Biochemist: What are the two sequences?

Structural biologist: The target is a DUF4430 domain-containing protein from Pontibacter, possibly just one domain of it: MNKSKSIILALTLAVTALFSFKQYEQAASKETMTVIVSNRGGNMLVNISIAGDSSSFIQKRVKAENEHDYSGALQIIKAHQDKGWQIKNSSYTTSIEPDSDQDYYLYFLLEK

The starting binder is a nanobody: QVQLQESGGGLVQAGGSLRLSCAVSGSVSRIILMGWYRQAPGKQREFVASIFFDGGQLYRDSVKGRFTISRDNAKNTVYLQMNSLKPEDTAVYYCNALIRLSKSSDEEYKYWGQGTQVTVSS

Folding the sequences together gives this model.
Amino acid sequence: MNKSKSIILALTLAVTALFSFKQYEQAASKETMTVIVSNRGGNMLVNISIAGDSSSFIQKRVKAENEHDYSGALQIIKAHQDKGWQIKNSSYTTSIEPDSDQDYYLYFLLEK
Amino acid sequence: QVQLQESGGGLVQAGGSLRLSCAVSGSVSRIILMGWYRQAPGKQREFVASIFFDGGQLYRDSVKGRFTISRDNAKNTVYLQMNSLKPEDTAVYYCNALIRLSKSSDEEYKYWGQGTQVTVSS
Repeated sequence: MNKSKSIILALTLAVTALFSFKQYEQAASKETMTVIVSNRGGNMLVNISIAGDSSSFIQKRVKAENEHDYSGALQIIKAHQDKGWQIKNSSYTTSIEPDSDQDYYLYFLLEK
Repeated sequence: QVQLQESGGGLVQAGGSLRLSCAVSGSVSRIILMGWYRQAPGKQREFVASIFFDGGQLYRDSVKGRFTISRDNAKNTVYLQMNSLKPEDTAVYYCNALIRLSKSSDEEYKYWGQGTQVTVSS
């Protein structure tokens, strides 16, 4: 085995060990957050709750340039990801009512 | 005035089943999301399951495959079918909902029920 192959093998084993240790730490520190983005014609509300804190419910209004501009809402989610929250699951739905409101809802389940 | 009322809790042996119900009373425009949370003595409240008005569902991993959430939009009621119950499922189970009260407003409100006790004996 030449020096290059030995070095690559050693780096691979080290990265694998570090990755396994990181996954163990994440599994040991679990808390759940729900984020619901309600979009009514570009009028966006971000509803945030942490399951373990009954007083944690926060609703934020987000300015959007149009009904397709989710950038402000996604920045709120990104800020939580930067603090260690990970998106575990997501879903979306829409309400289609004749002659009136078309509402869009995004649901994110985050864990930390 | 909107109210959430849970029912269906009780005492059951491990491996058994219970079905929880939560009915929403009062005038509402849309019940966006309904869900179940639980709190065991001395522990923080934790998420169990949720369901959108169109049927989209999310579950806590530890209950996946054992619990099923469903909803009857005509009755404004959500159900939690709990099978293969374990002692660690013992808790007060709370219903909650995110609700829009009026079509003329974009305001949304979170409501909680009073809770129903589930006790699973070994």

No binding has been measured; every structure and outcome here is a computed prediction.

Biochemist: Where does the nanobody sit?

Structural biologist: Mostly across the target's strands. Numbering each chain sequentially, CDR1 and CDR2 gather around the target's Thr93, Tyr105 and Tyr107, while CDR3 reaches its Arg40, Asn47 and Phe57. Each variant is compared with the parent, the best design so far.

Biochemist: Do I32V in CDR1 and F52W and F53I in CDR2 together improve predicted affinity?

Structural biologist: No, it is far poorer. The original side chains pack around the target's Thr93, Tyr105 and Tyr107, but the variant has no reliable pose, so I can't single out a cause.

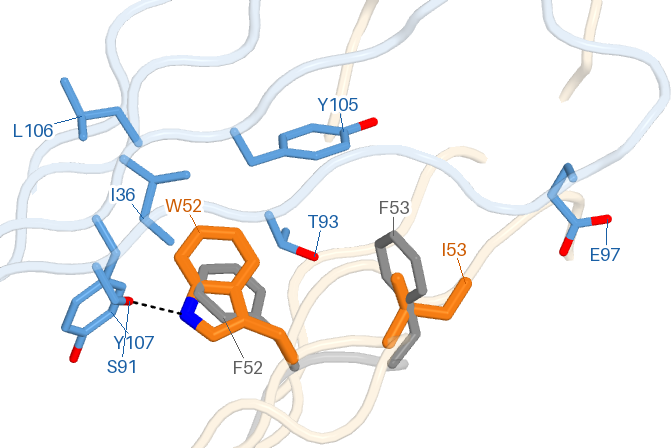
F52W and F53I near target Thr93, Tyr105 and Tyr107, with old side chains gray, new ones orange and target residues blue. Only one of the repeated predictions is pictured each time, with dashes for its possible hydrogen bonds; only those that persist from model to model count as bonds in the text.

Biochemist: Is the predicted effect of F52L alone positive, negative or null?

Structural biologist: Positive, and this becomes the parent. Leucine keeps phenylalanine's contacts with the target's Thr93 and Tyr107 and adds Ser91 and Tyr92. A smaller, flexible hydrophobic side chain may settle more closely against the strand.

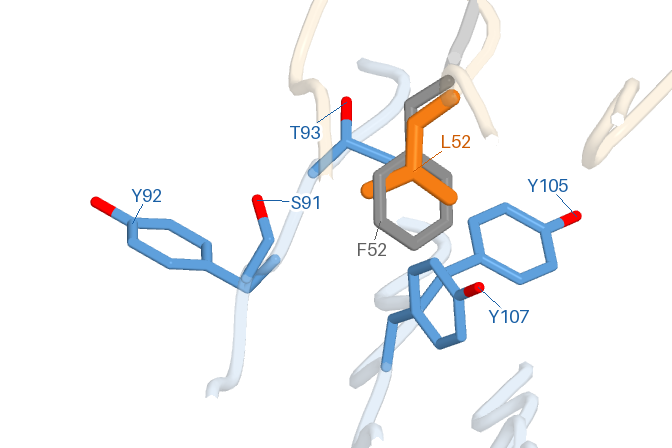
F52L with target Ser91, Tyr92, Thr93 and Tyr107.

Biochemist: Is K110L, in CDR3, predicted to bind more strongly?

Structural biologist: Yes, and it carries forward. Leucine gives up lysine's hydrogen bond to the target's Ser49 but still packs against Phe57, a ring that probably prefers a nonpolar neighbor. The binder's framework Gln44 also gains contacts with target Glu31 and Gly52.

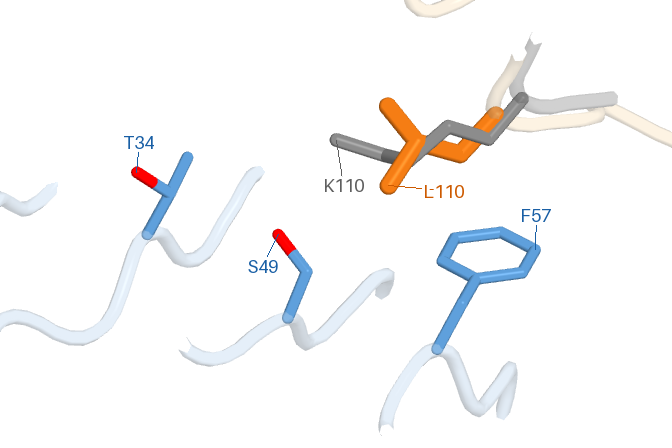
K110L with target Ser49 and Phe57.

Biochemist: Where does F53I alone fall: stronger, weaker or unchanged?

Structural biologist: Essentially unchanged in the prediction, so the parent stays. Isoleucine loses the ring's contacts with the target's Thr93 and Thr94 but holds Ser95 and Tyr105, which may be enough.

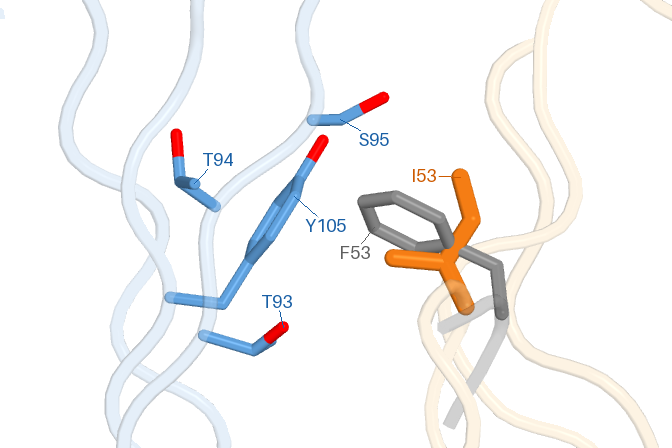
F53I with target Thr93, Thr94, Ser95 and Tyr105.

Biochemist: Do R30K, L58N and D106E, one in each CDR, give better predicted affinity?

Structural biologist: Yes, and all three enter the parent. Lys30 keeps the salt bridge to the target's Glu97, losing arginine's bridge to Asp103 and hydrogen bond to Tyr105. Asn58 turns packing against target Asn89 into a hydrogen bond. Glu106 replaces a salt bridge to target Arg61 with a backbone hydrogen bond. The binder's Arg100 also gains a hydrogen bond to target Tyr105. Credit belongs to the set.

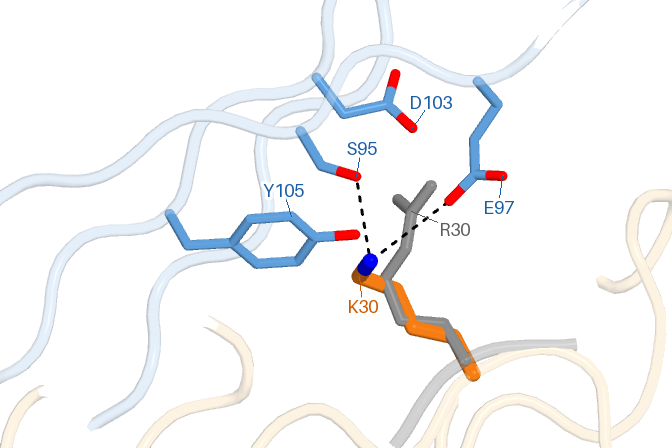
R30K with target Ser95, Glu97, Asp103 and Tyr105.

Biochemist: What sign does the effect of L110Y take?

Structural biologist: Negative, by prediction. Tyrosine touches the target's Ser49 as well as Phe57, but the binder's Leu98 loses its own contact with Phe57. The larger ring may disturb that shared packing.

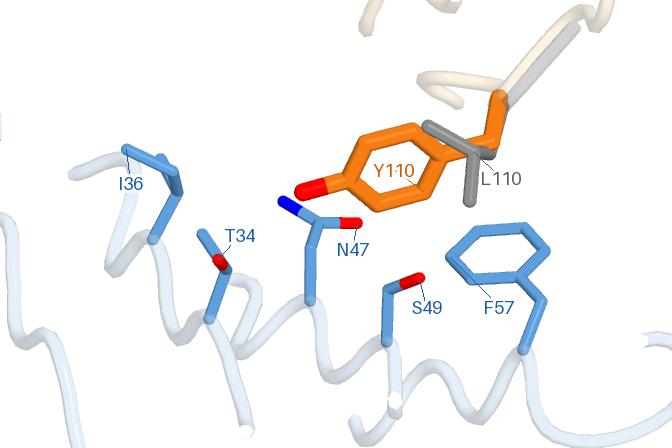
L110Y with target Ser49 and Phe57.

Biochemist: Is the variant with K30T, S50T and L110I a stronger binder in the model?

Structural biologist: No, much weaker. Thr50 and Ile110 preserve their predecessors' contacts, but Thr30 loses lysine's bonds to the target's Ser95 and Glu97 and only grazes Tyr105. The binder's Phe53 also loses much of its packing. The missing charge is a plausible cause, though it isn't isolated.

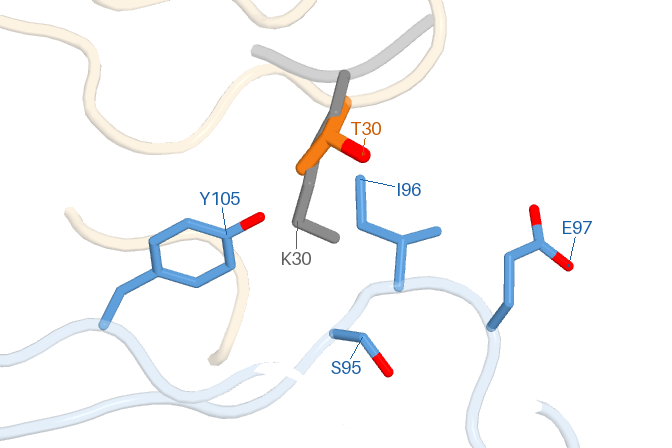
K30T with target Ser95, Glu97 and Tyr105.

Biochemist: How would you classify Y109F, in CDR3?

Structural biologist: No predicted change, so it isn't kept. Either ring just brushes the target's Phe57, and the hydroxyl seems to contribute little.

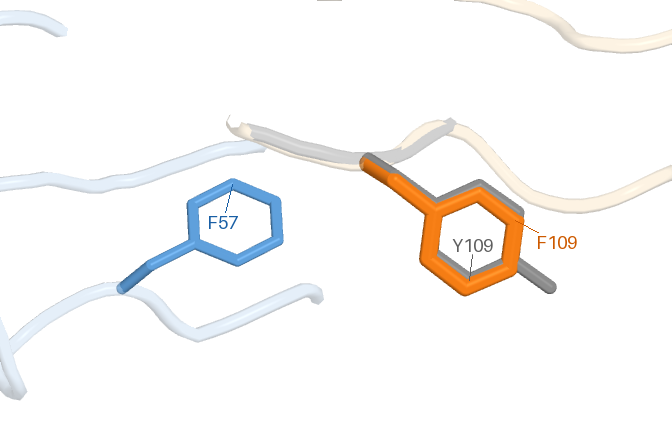
Y109F with target Phe57.

Biochemist: Does L110R improve on the parent's affinity?

Structural biologist: No, predicted affinity is poorer. Arginine keeps contact with the target's Phe57 and restores the hydrogen bond to Ser49. As with lysine, that bond apparently doesn't repay the cost of partly burying a charge.

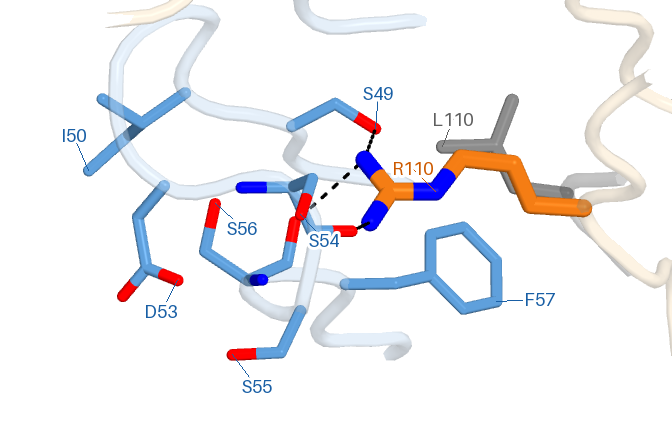
L110R with target Ser49 and Phe57.

Biochemist: Is E108V, also in CDR3, positive, negative or null?

Structural biologist: Strongly negative in the prediction. Glutamate hydrogen-bonds to the target's Ser38 and Asn47 and packs against Leu45. Valine retains only the backbone bond to target Gln59. This spot appears to need both reach and hydrogen-bond acceptors.

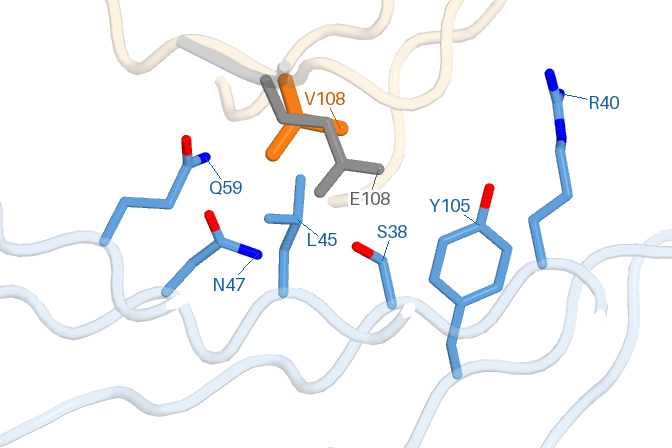
E108V with target Ser38, Leu45, Asn47 and Gln59.

Biochemist: Do L33Y, N58V and L98S make a stronger predicted binder?

Structural biologist: No, a far weaker one, with no dependable pose. In the parent, both leucines pack against the target's Ile36, and Asn58 bonds to its Asn89. Disrupting any of these could be responsible.

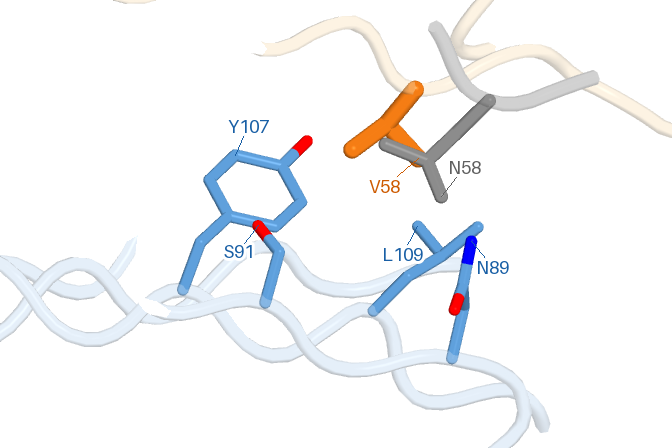
N58V with target Asn89 and Tyr107.

Biochemist: Stronger, weaker or no change for R100Q, in CDR3?

Structural biologist: Much weaker, the model says, and it can't place the binder confidently. Arg100 lies near the target's Arg40, so removing its charge might seem helpful. But it also packs against that arginine and hydrogen-bonds to target Tyr105, which the shorter glutamine may be unable to do.

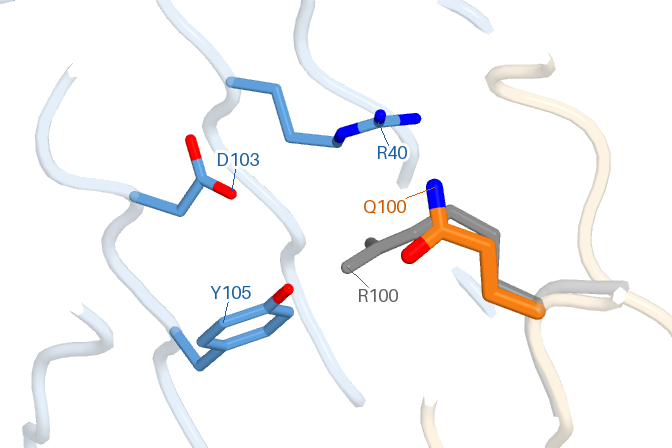
R100Q laid onto the parent's pose, with target Arg40, Asp103 and Tyr105.

Biochemist: Does L33K, in CDR1, raise affinity?

Structural biologist: No, predicted affinity falls sharply, and the pose becomes uncertain. Leucine rests on the target's Ile36 and Tyr107, a largely nonpolar patch that probably cannot accommodate a charged amine.

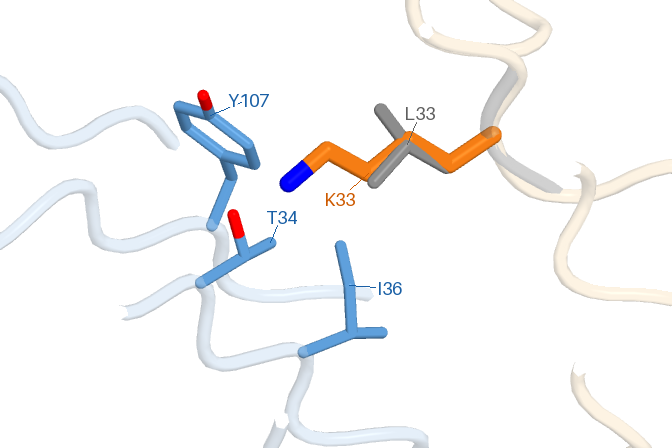
L33K laid onto the parent's pose, with target Ile36 and Tyr107.

Biochemist: What is the net effect of I32L, E106Y and E107T?

Structural biologist: Roughly null by prediction, so the parent stands. Leu32 still packs against the target's Tyr105. Tyr106 trades the backbone bond to target Arg61 for packing on Asn43, and Thr107 turns a glancing contact with target Gln59 into a hydrogen bond. Gains and losses may cancel.

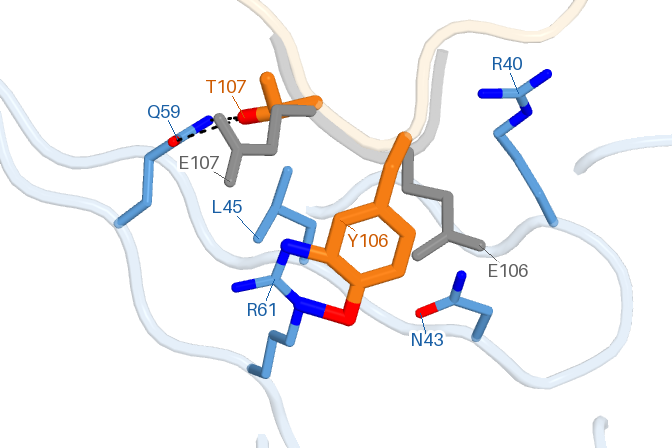
E106Y and E107T with target Asn43, Gln59 and Arg61.

Biochemist: Is the combination of K30E, R100G and Y109W stronger?

Structural biologist: No, it is predicted to be far weaker, without a credible pose. Glu30 would put a negative charge near the target's Glu97, and glycine removes the Arg100 side chain entirely. Either could hurt, and the tryptophan's part is unknown.

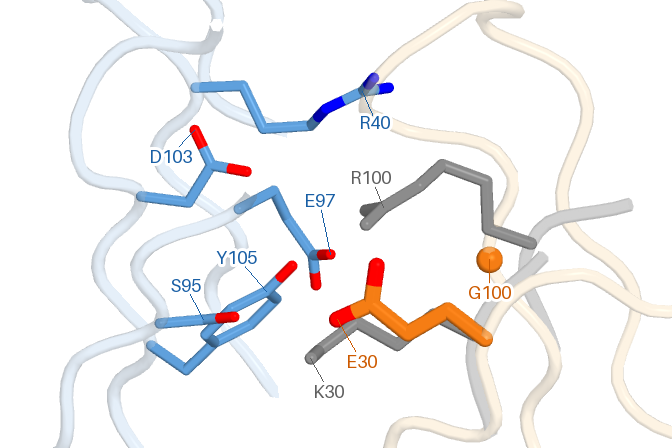
K30E and R100G laid onto the parent's pose, with target Arg40, Glu97 and Tyr105.

Biochemist: Which bin does S105G, in CDR3, belong in?

Structural biologist: No change in predicted binding, and serine stays. The hydrogen bond to the target's Arg40 comes from the binder's backbone, so glycine makes it too.

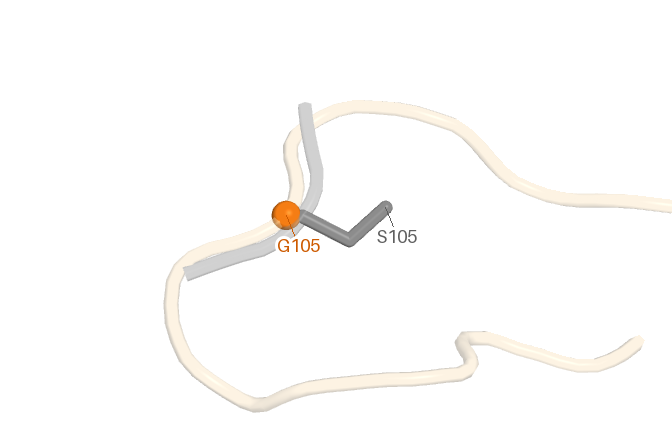
S105G, with no target residue close enough to be drawn.

Biochemist: Do L33I, D54T and L98N give better affinity?

Structural biologist: No, much poorer in the model. Ile33 and Thr54 keep the old contacts, including the latter's hydrogen bond to target Thr93. Asn98 still touches the target's Ile36 but loses Asn47 and Phe57, and the binder's Phe53 sheds most of its packing. I suspect the polar residue at 98, but can't separate the three.

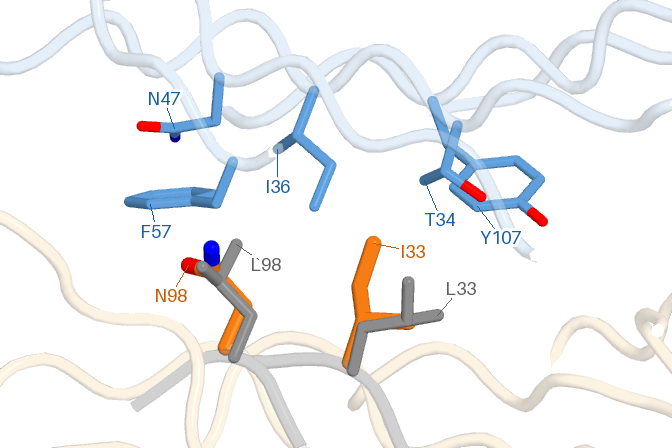
L98N and L33I with target Ile36, Asn47, Phe57 and Tyr107.

Biochemist: Is S50D, in CDR2, positive, negative or null?

Structural biologist: About null, as predicted, so it isn't adopted. Aspartate keeps serine's hydrogen bond to the target's Tyr107 and adds some packing, and the binder's Asn58 bonds to that tyrosine too. The contacts don't explain why this brings no gain.

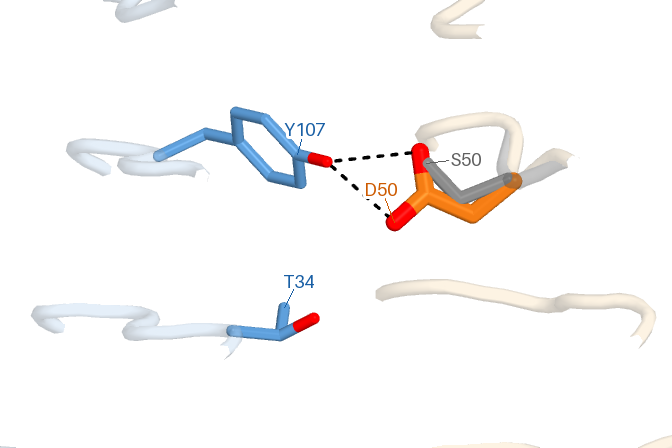
S50D with target Thr34 and Tyr107.

Biochemist: Which design is best overall?

Structural biologist: The one carrying R30K, F52L, L58N, D106E and K110L. It is predicted to bind far better than the start, with a confidently modelled interface: QVQLQESGGGLVQAGGSLRLSCAVSGSVSKIILMGWYRQAPGKQREFVASILFDGGQNYRDSVKGRFTISRDNAKNTVYLQMNSLKPEDTAVYYCNALIRLSKSSEEEYLYWGQGTQVTVSS

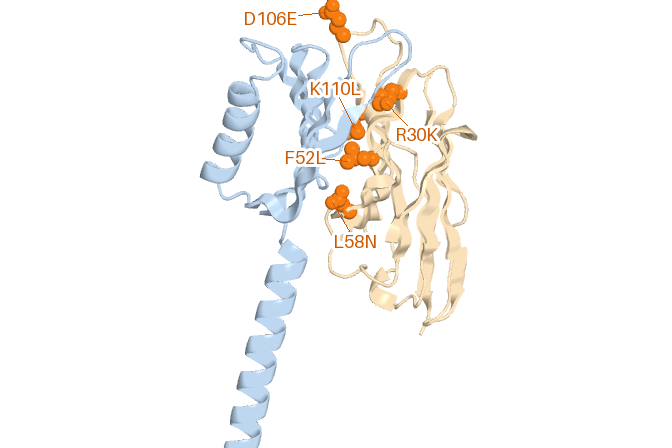
The final complex, with the target pale blue, the binder pale orange and side chains that differ from the start as orange spheres.

Biochemist: So what does this target want from a binder?

Structural biologist: The predictions favor moderately sized hydrophobic side chains on its strands: leucine at binder position 33 against target Ile36 and Tyr107, at 52 against Tyr107, and at 110 against Phe57. Leu98 probably helps by spanning target Ile36 and Phe57, though it only changes alongside other mutations.

They also favor long polar side chains in particular places: Glu108 bonding to the target's Ser38 and Asn47, and Arg100 reaching its Tyr105. On less direct evidence, position 30 suits a positive charge facing target Glu97. Binder positions 50, 53, 105 and 109 each tolerate the single mutation made there alone.

Avoid lysine at 33, a charge or tyrosine at 110, and shortening the side chains at 100 or 108. An extra hydrogen bond is no guarantee either: beside the target's Phe57, plain nonpolar packing is predicted to serve better.